User: The target is a Pseudomonadota protein containing an Activator of Hsp90 ATPase homologue 1/2-like C-terminal domain.

Target sequence: MLAPDTFRMVRVLDADPATVWRYLTQADLRRQWFSGGTDATGFGETVELVFNHDELSADHAPYPPEYAKWKGAVGREKVIEFDPPHVFAISWDEGKEGVARFELDDAGGGRTRLTLTHSGITGPAPMADFGGGWHSHLAVLVGLLGGDKVRDFWVQHADSEARVAAAIATAG

Starting 69-residue minibinder: SKEEAEKILKEYGLDKIFESIEKAGADKEEIKKIKEELENGFSFPGFIVDLDKESAKLVKEAVKELYLN

Computed backbone of the complex, before any changes:
């Protein structure tokens, strides 16, 4: 009867695993859908994640007031798994909110099946926050790699949070 | 086709979840409900799972083949 502690998303991307791997691990590509900072180059390293959402969508929109404190936020997470081009996992909130794990499988036709599993989430409030973020940011990545483009990140993010909140409500 | 359905669930990391659901005594209506919610973000004790439409279609067909006949 415990609240869910794991959020999983699966997306098929129109790029091969080596290309998707670079979008996860190289800061200049990762910033286009998620965060800048430093490159992830090996197991046991600390990767710096620098968040700026102003450039994530075609229609740049100002930060909503409730998210303004996150502009330029910096996370420092430890690389827990690093098996290129298939598995990349990092701590979340320095381990206090578990592990975010990306698994990349060849889906044929030059495509990748990406599975994100964020385990060890401590409750429904962080679940809603993290799930909403993963959902909205992965929508941007889908658009970068051949899918439908996100026009306004914050509109997408509001929809993403509503979807995750609904899923959490059916758990209870 | 059951072997193919099992392979699909394993590739999506859902084989053990559905085995656990059935072992816990879920009936076919409960499994059907879970199947239909796959692309809308469904919740299972301990998990929230969200699949894109293409992935959800494959998994739904596999669940039907293995559990709903």
């Amino acid at each position: 009867m415990l609240a869910p502690d794991t959020f999983r998303m699966v997306r098929v991307l129109d790029a091969d695993p080596a290309t998707v791997w670079r979008y996860l691990t190289q800061a200049d590509l990762r910033r286009q859908w998620f965060s800048g900072g430093t490159d992830a180059t090996g197991f046991g390293e600390t990767v710096e994640l620098v968040f700026n959402h102003d450039e994530l969508s075609a229609d740049h929109a100002p930060y909503p007031p409730e998210y303004a404190k996150w502009k330029g936020a910096v996370g420092r997470e430890k690389v827990i798994e690093f098996d290129p081009p298939h598995v990349f996992a990092i701590s979340w909130d320095e381990g206090k909110e578990g592990v975010a794990r990306f698994e990349l499988d060849d889906a044929g036709g030059g495509r990748t099946r990406l599975t994100l599993t964020h385990s060890g989430i401590t409750g429904p409030a962080p679940m809603a926050d993290f799930g909403g973020g993963w959902h909205s940011h992965l929508a941007v990545l889908v658009g970068l790699l051949g899918g439908d483009k996100v026009r306004d990140f914050w509109v997408q993010h509001a929809d993403s949070e509503a979807r995750v909140a609904a899923a959490i409500a059916t758990a209870g | 086709s059951k072997e193919e359905a099992e392979k699909i669930l394993k590739e999506y990391g859902l084989d053990k979840i559905f085995e656990s659901i059935e072992k816990a005594g879920a009936d076919k209506e409960e499994i059907k409900k879970i199947k239909e919610e796959l692309e809308n973000g469904f919740s299972f004790p301990g998990f929230i799972v969200d699949l894109d439409k293409e992935s959800a279609k494959l998994v739904k067909e596999a669940v039907k083949e293995l559990y709903l006949n």

What is the site like?

Model: It is an exposed strand edge, roughly target Thr6 to Val12, flanked by helices and by the rest of the sheet. A binder strand pairs with it through backbone hydrogen bonds. All structures and binding effects here are computed and would need experiments to confirm them.

User: What does S55H do in the binder's fourth helix?

Model: The design ranks far worse than the start. Ser55 only grazes target Val10 and Val12, and with histidine the model finds no reliable placement for the binder. The ring may be too bulky there.

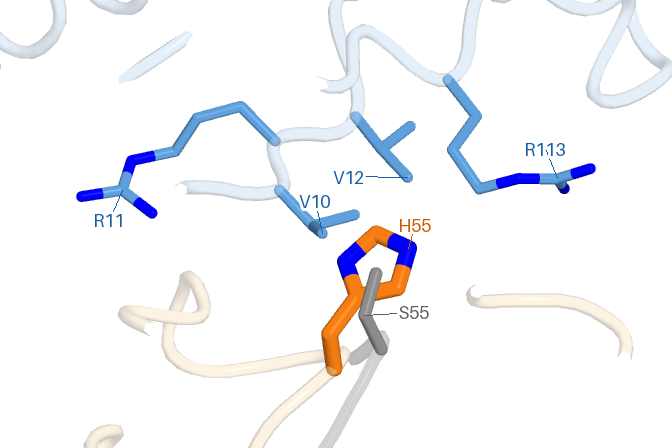
S55H is shown near target Val10 and Val12, with the old side chain gray, the new one orange and target residues blue. Here and below, any dashes link polar atoms that lie close in one sampled model; a bond that most other predictions lack is treated as absent in the text.

User: And L14K, in the second helix?

Model: Predicted binding is much weaker. Leu14 has no steady target contact, so contacts don't explain this. Lysine might disturb the binder's own packing.

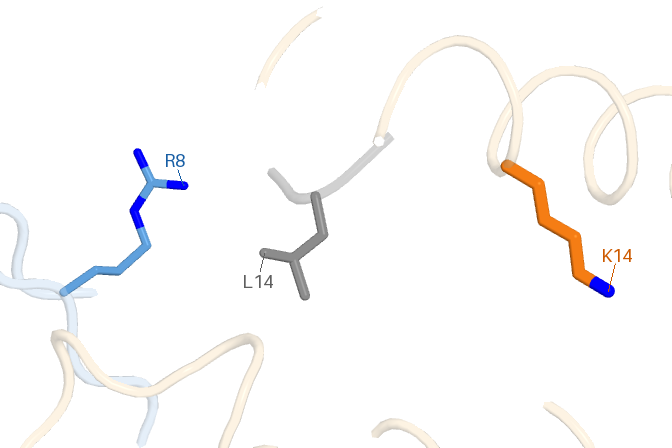
L14K is overlaid on the earlier pose beside target Arg8.

User: What about I48R, on the binder's strand?

Model: It is far less likely to bind, by the model. Ile48 nestles among target Pro4, Phe7, Met127, Ala167 and Ile168, a hydrophobic patch that probably cannot accommodate arginine's charge.

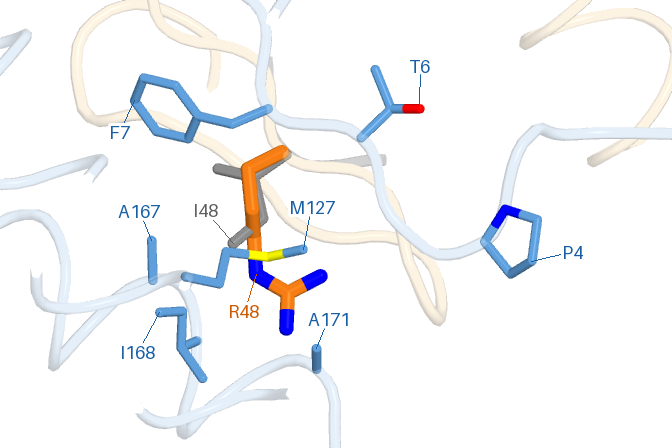
I48R appears among target Phe7, Met127 and Ile168.

User: How does L14Y+N40Y+L51V fare?

Model: It ranks worse, with no dependable pose. Originally, the binder's loop residue Asn40 skims target Arg163, and its strand residue Leu51 rests on target Val10. A shorter valine may lose that packing, though either tyrosine could be responsible.

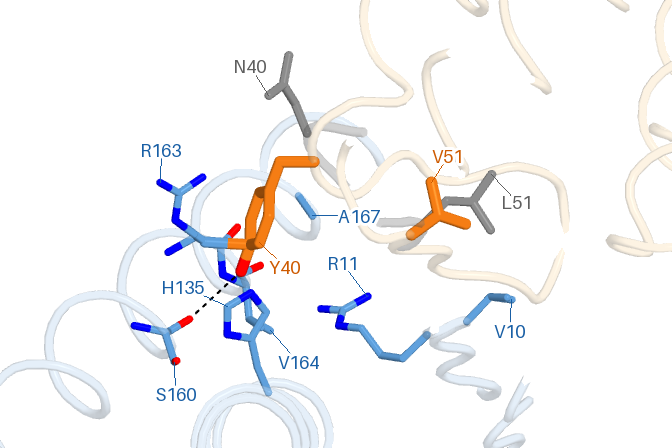
L51V and N40Y are shown with target Val10 and Arg163.

User: What happens with E11R, in the first helix?

Model: Predicted binding is about the same, so the start remains the running best. Glu11 forms a salt bridge with target Arg113, whereas arginine puts a like charge beside it. That bridge seems to contribute little.

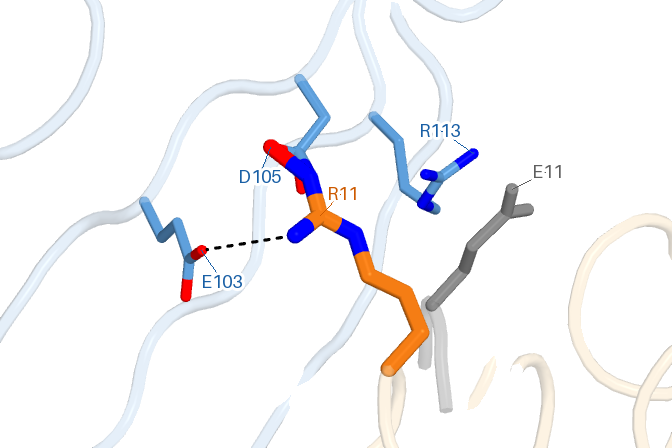
E11R is drawn with target Glu103, Asp105 and Arg113.

User: And D50A, on the strand?

Model: It is predicted to diminish binding. Besides backbone pairing, Asp50 makes salt bridges with target Arg11 and Arg163 and a hydrogen bond to target His135. Alanine lacks the carboxylate, which may be why its pose is uncertain.

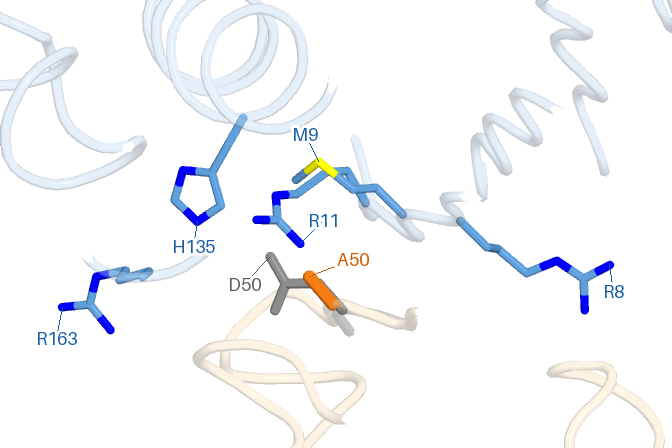
D50A appears with target Arg11, His135 and Arg163.

User: What does N40Y+F47Y+D52Y do?

Model: This design ranks far worse and has no clear pose. In the start, Phe47 lies against target Thr6 and Arg8, while Asp52, just past the strand, hydrogen-bonds to the backbone of target Val10 and Val12. Tyrosines might crowd this edge, but their effects can't be separated.

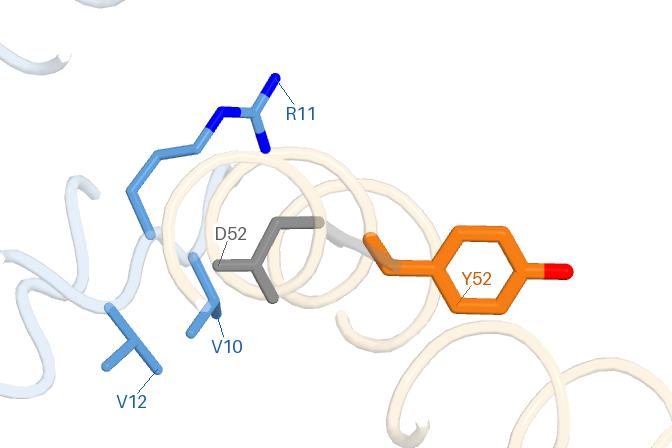
D52Y is overlaid on the earlier pose near target Val10, Arg11 and Val12.

User: And G13K+I48L+L58I?

Model: Predicted binding is much weaker, and placement is unreliable. Beforehand, Gly13 makes a backbone hydrogen bond to target Arg8, Ile48 occupies the hydrophobic patch, and Leu58, in the fourth helix, has no lasting target contact. No single substitution can be blamed.

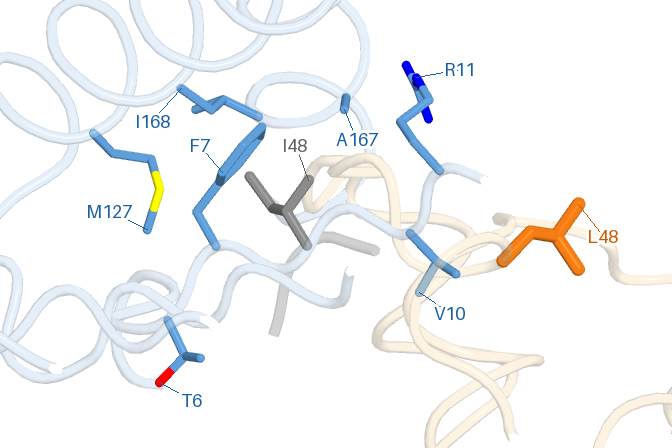
I48L is superimposed on the earlier pose with target Phe7, Met127 and Ile168.

User: What about F47M, on the strand?

Model: It ranks better and becomes the running best. Met47 touches target Thr6 and Arg8 just as phenylalanine does, so the partners alone don't explain the gain. A flexible chain may fit between them more comfortably.

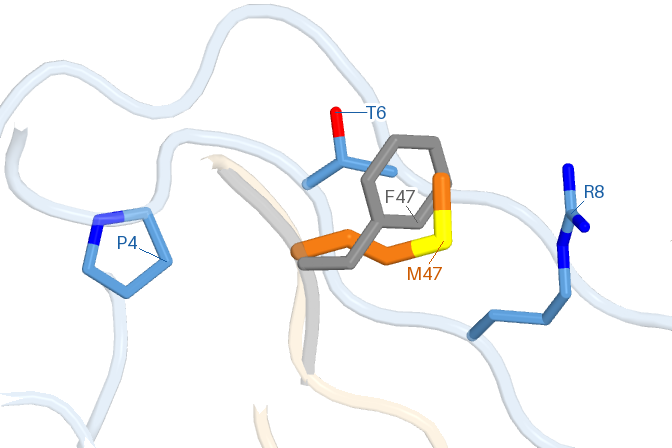
F47M is shown beside target Thr6 and Arg8.

User: What does adding G13K alone do?

Model: It is predicted to boost binding greatly, and is carried forward with Met47. This loop position keeps its backbone bond to target Arg8, while lysine adds packing against target Glu103 and a salt bridge with Asp105. Binder Val49 also gains contact with Arg8. Complementing the acidic patch probably helps, suggesting that the earlier triple suffers from its other substitutions, although it also lacks Met47.

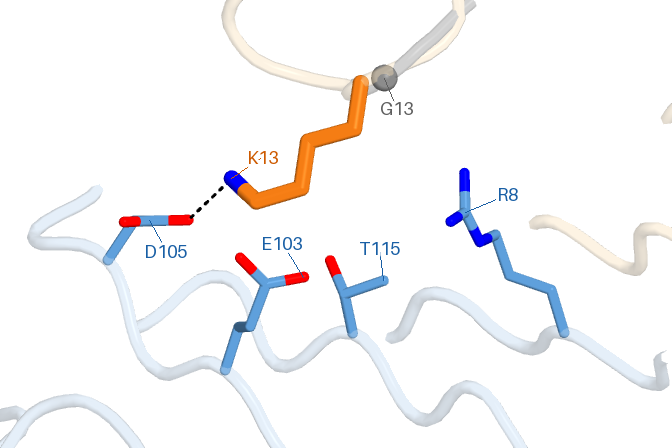
G13K appears with target Arg8, Glu103 and Asp105.

User: How about S1M+G46P+I48M?

Model: By the model, it is far less likely to bind than the running best. Ser1 makes no steady contact, but Gly46 pairs with the backbone of target Asp5 and Thr6, leading into the strand that carries Ile48. Proline lacks an amide hydrogen and restricts the backbone, so it plausibly breaks that pairing, though it isn't tested alone.

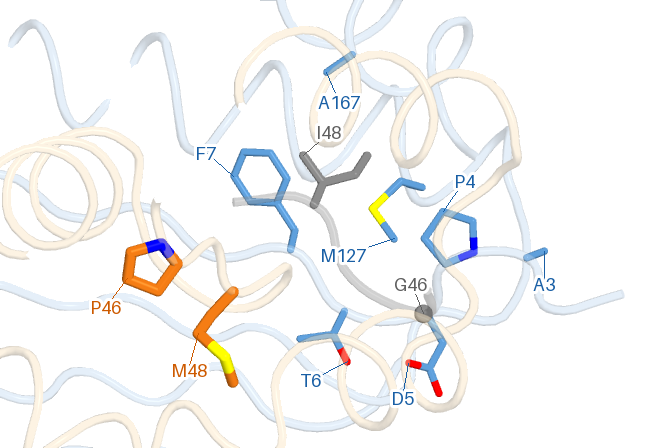
I48M and G46P are overlaid on the earlier pose near target Asp5, Thr6 and Phe7.

User: And D52E?

Model: Predicted binding is weaker, so Asp52 stays. Glutamate preserves the backbone pairing with target Val10 and packing against Arg11, but loses the hydrogen bond to Val12's backbone. Binder Val49 also loses target Arg8, and binder Glu54 its salt bridge with target Arg111. Aspartate's shorter reach seems to suit this spot.

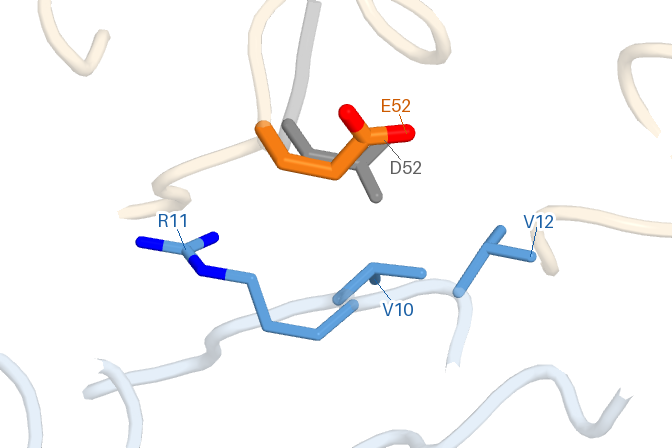
D52E is drawn beside target Val10, Arg11 and Val12.

User: What comes of Y12R+G41A+L51G?

Model: It ranks far worse, without a trustworthy pose. In the running best, Tyr12 on the first helix leans on target Val10 and Arg113, Leu51 also covers Val10, and Gly41 brushes target Ala167. Uncovering Val10 while placing a positive charge near Arg113 is one possible cause.

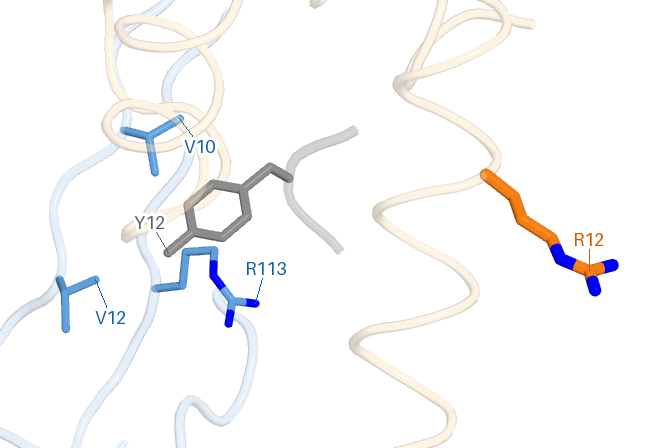
Y12R is superimposed on the earlier pose with target Val10 and Arg113.

User: And N40L+S43P+I48M?

Model: Predicted binding is much stronger, making this the running best. Where Asn40 only skims the target, Leu40 packs against its His135, Arg163 and Val164. Pro43 gives up serine's contact with target Ala171, while binder Phe42 now meets target Pro4, Ile168 and Ala171. Met48 keeps the backbone pairing and contacts with target Phe7, Ala167 and Ile168, trading Pro4 and Met127 for Val164.

Binder Glu39 loses its backbone bond to target Arg163, and Val49 its packing against target Arg8. Broader hydrophobic coverage of the helices probably outweighs these losses, but the credit belongs to the set. Since Met48 is tolerated here, G46P looks more suspect in the earlier combination.

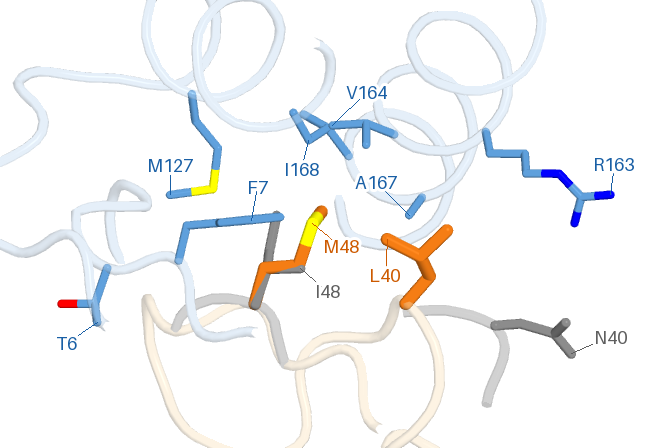
I48M and N40L are shown with target Phe7, Arg163, Val164 and Ile168.

User: What about Y12Q+L14K+D50L?

Model: It is predicted to diminish binding sharply, and no convincing pose emerges. It removes Tyr12's ring from target Val10 and Asp50's salt bridge with target Arg11. It also repeats L14K, unfavorable alone in the starting design. Any of these could contribute.

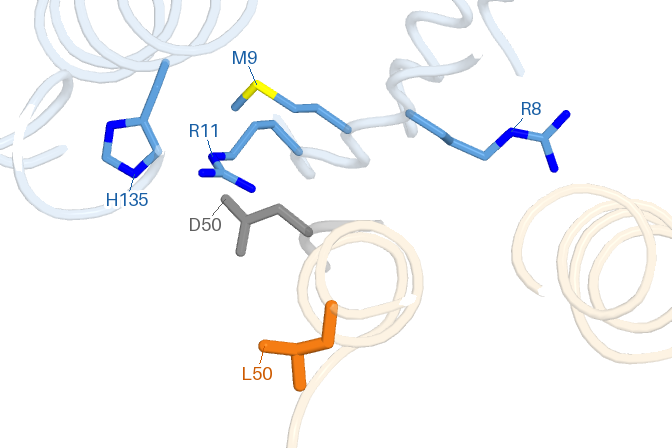
D50L is overlaid on the earlier pose near target Arg11 and His135.

User: Which design is best overall?

Model: The one carrying G13K+N40L+S43P+F47M+I48M, which ranks far better than the start and has a confidently predicted interface.

Its sequence: SKEEAEKILKEYKLDKIFESIEKAGADKEEIKKIKEELELGFPFPGMMVDLDKESAKLVKEAVKELYLN

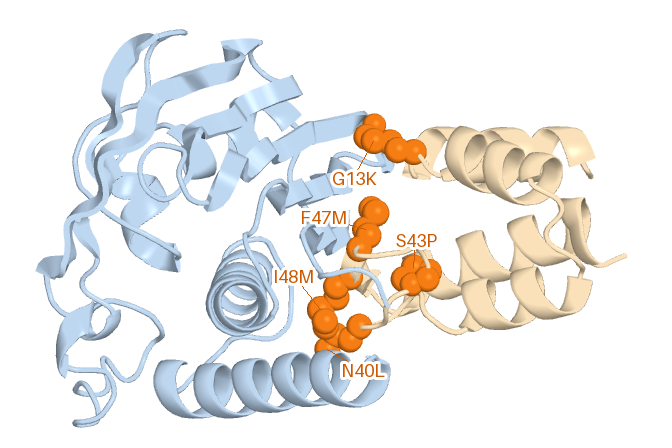
The final complex shows the target in pale blue and the binder in pale orange, with side chains that differ from the start as orange spheres.

User: What does this target want from a binder?

Model: The predictions favor backbone pairing from binder positions 46, 48, 50 and 52 to the target's exposed edge. On one side, they favor hydrophobic Leu40, Phe42 and Met48 against the target's helices. Over the sheet, they favor flexible Met47, Tyr12 and Leu51 covering target Val10, and Lys13 reaching target Glu103 and Asp105. Aspartate suits binder position 50, beside target Arg11, and position 52, beside target Val12, while the charge at binder position 11 seems to matter little.

They disfavor arginine at binder position 48, lysine at 14, histidine at 55, alanine at 50 and glutamate at 52. Proline at 46 and stripping the cover from target Val10 also look risky, though that evidence comes only from combined substitutions.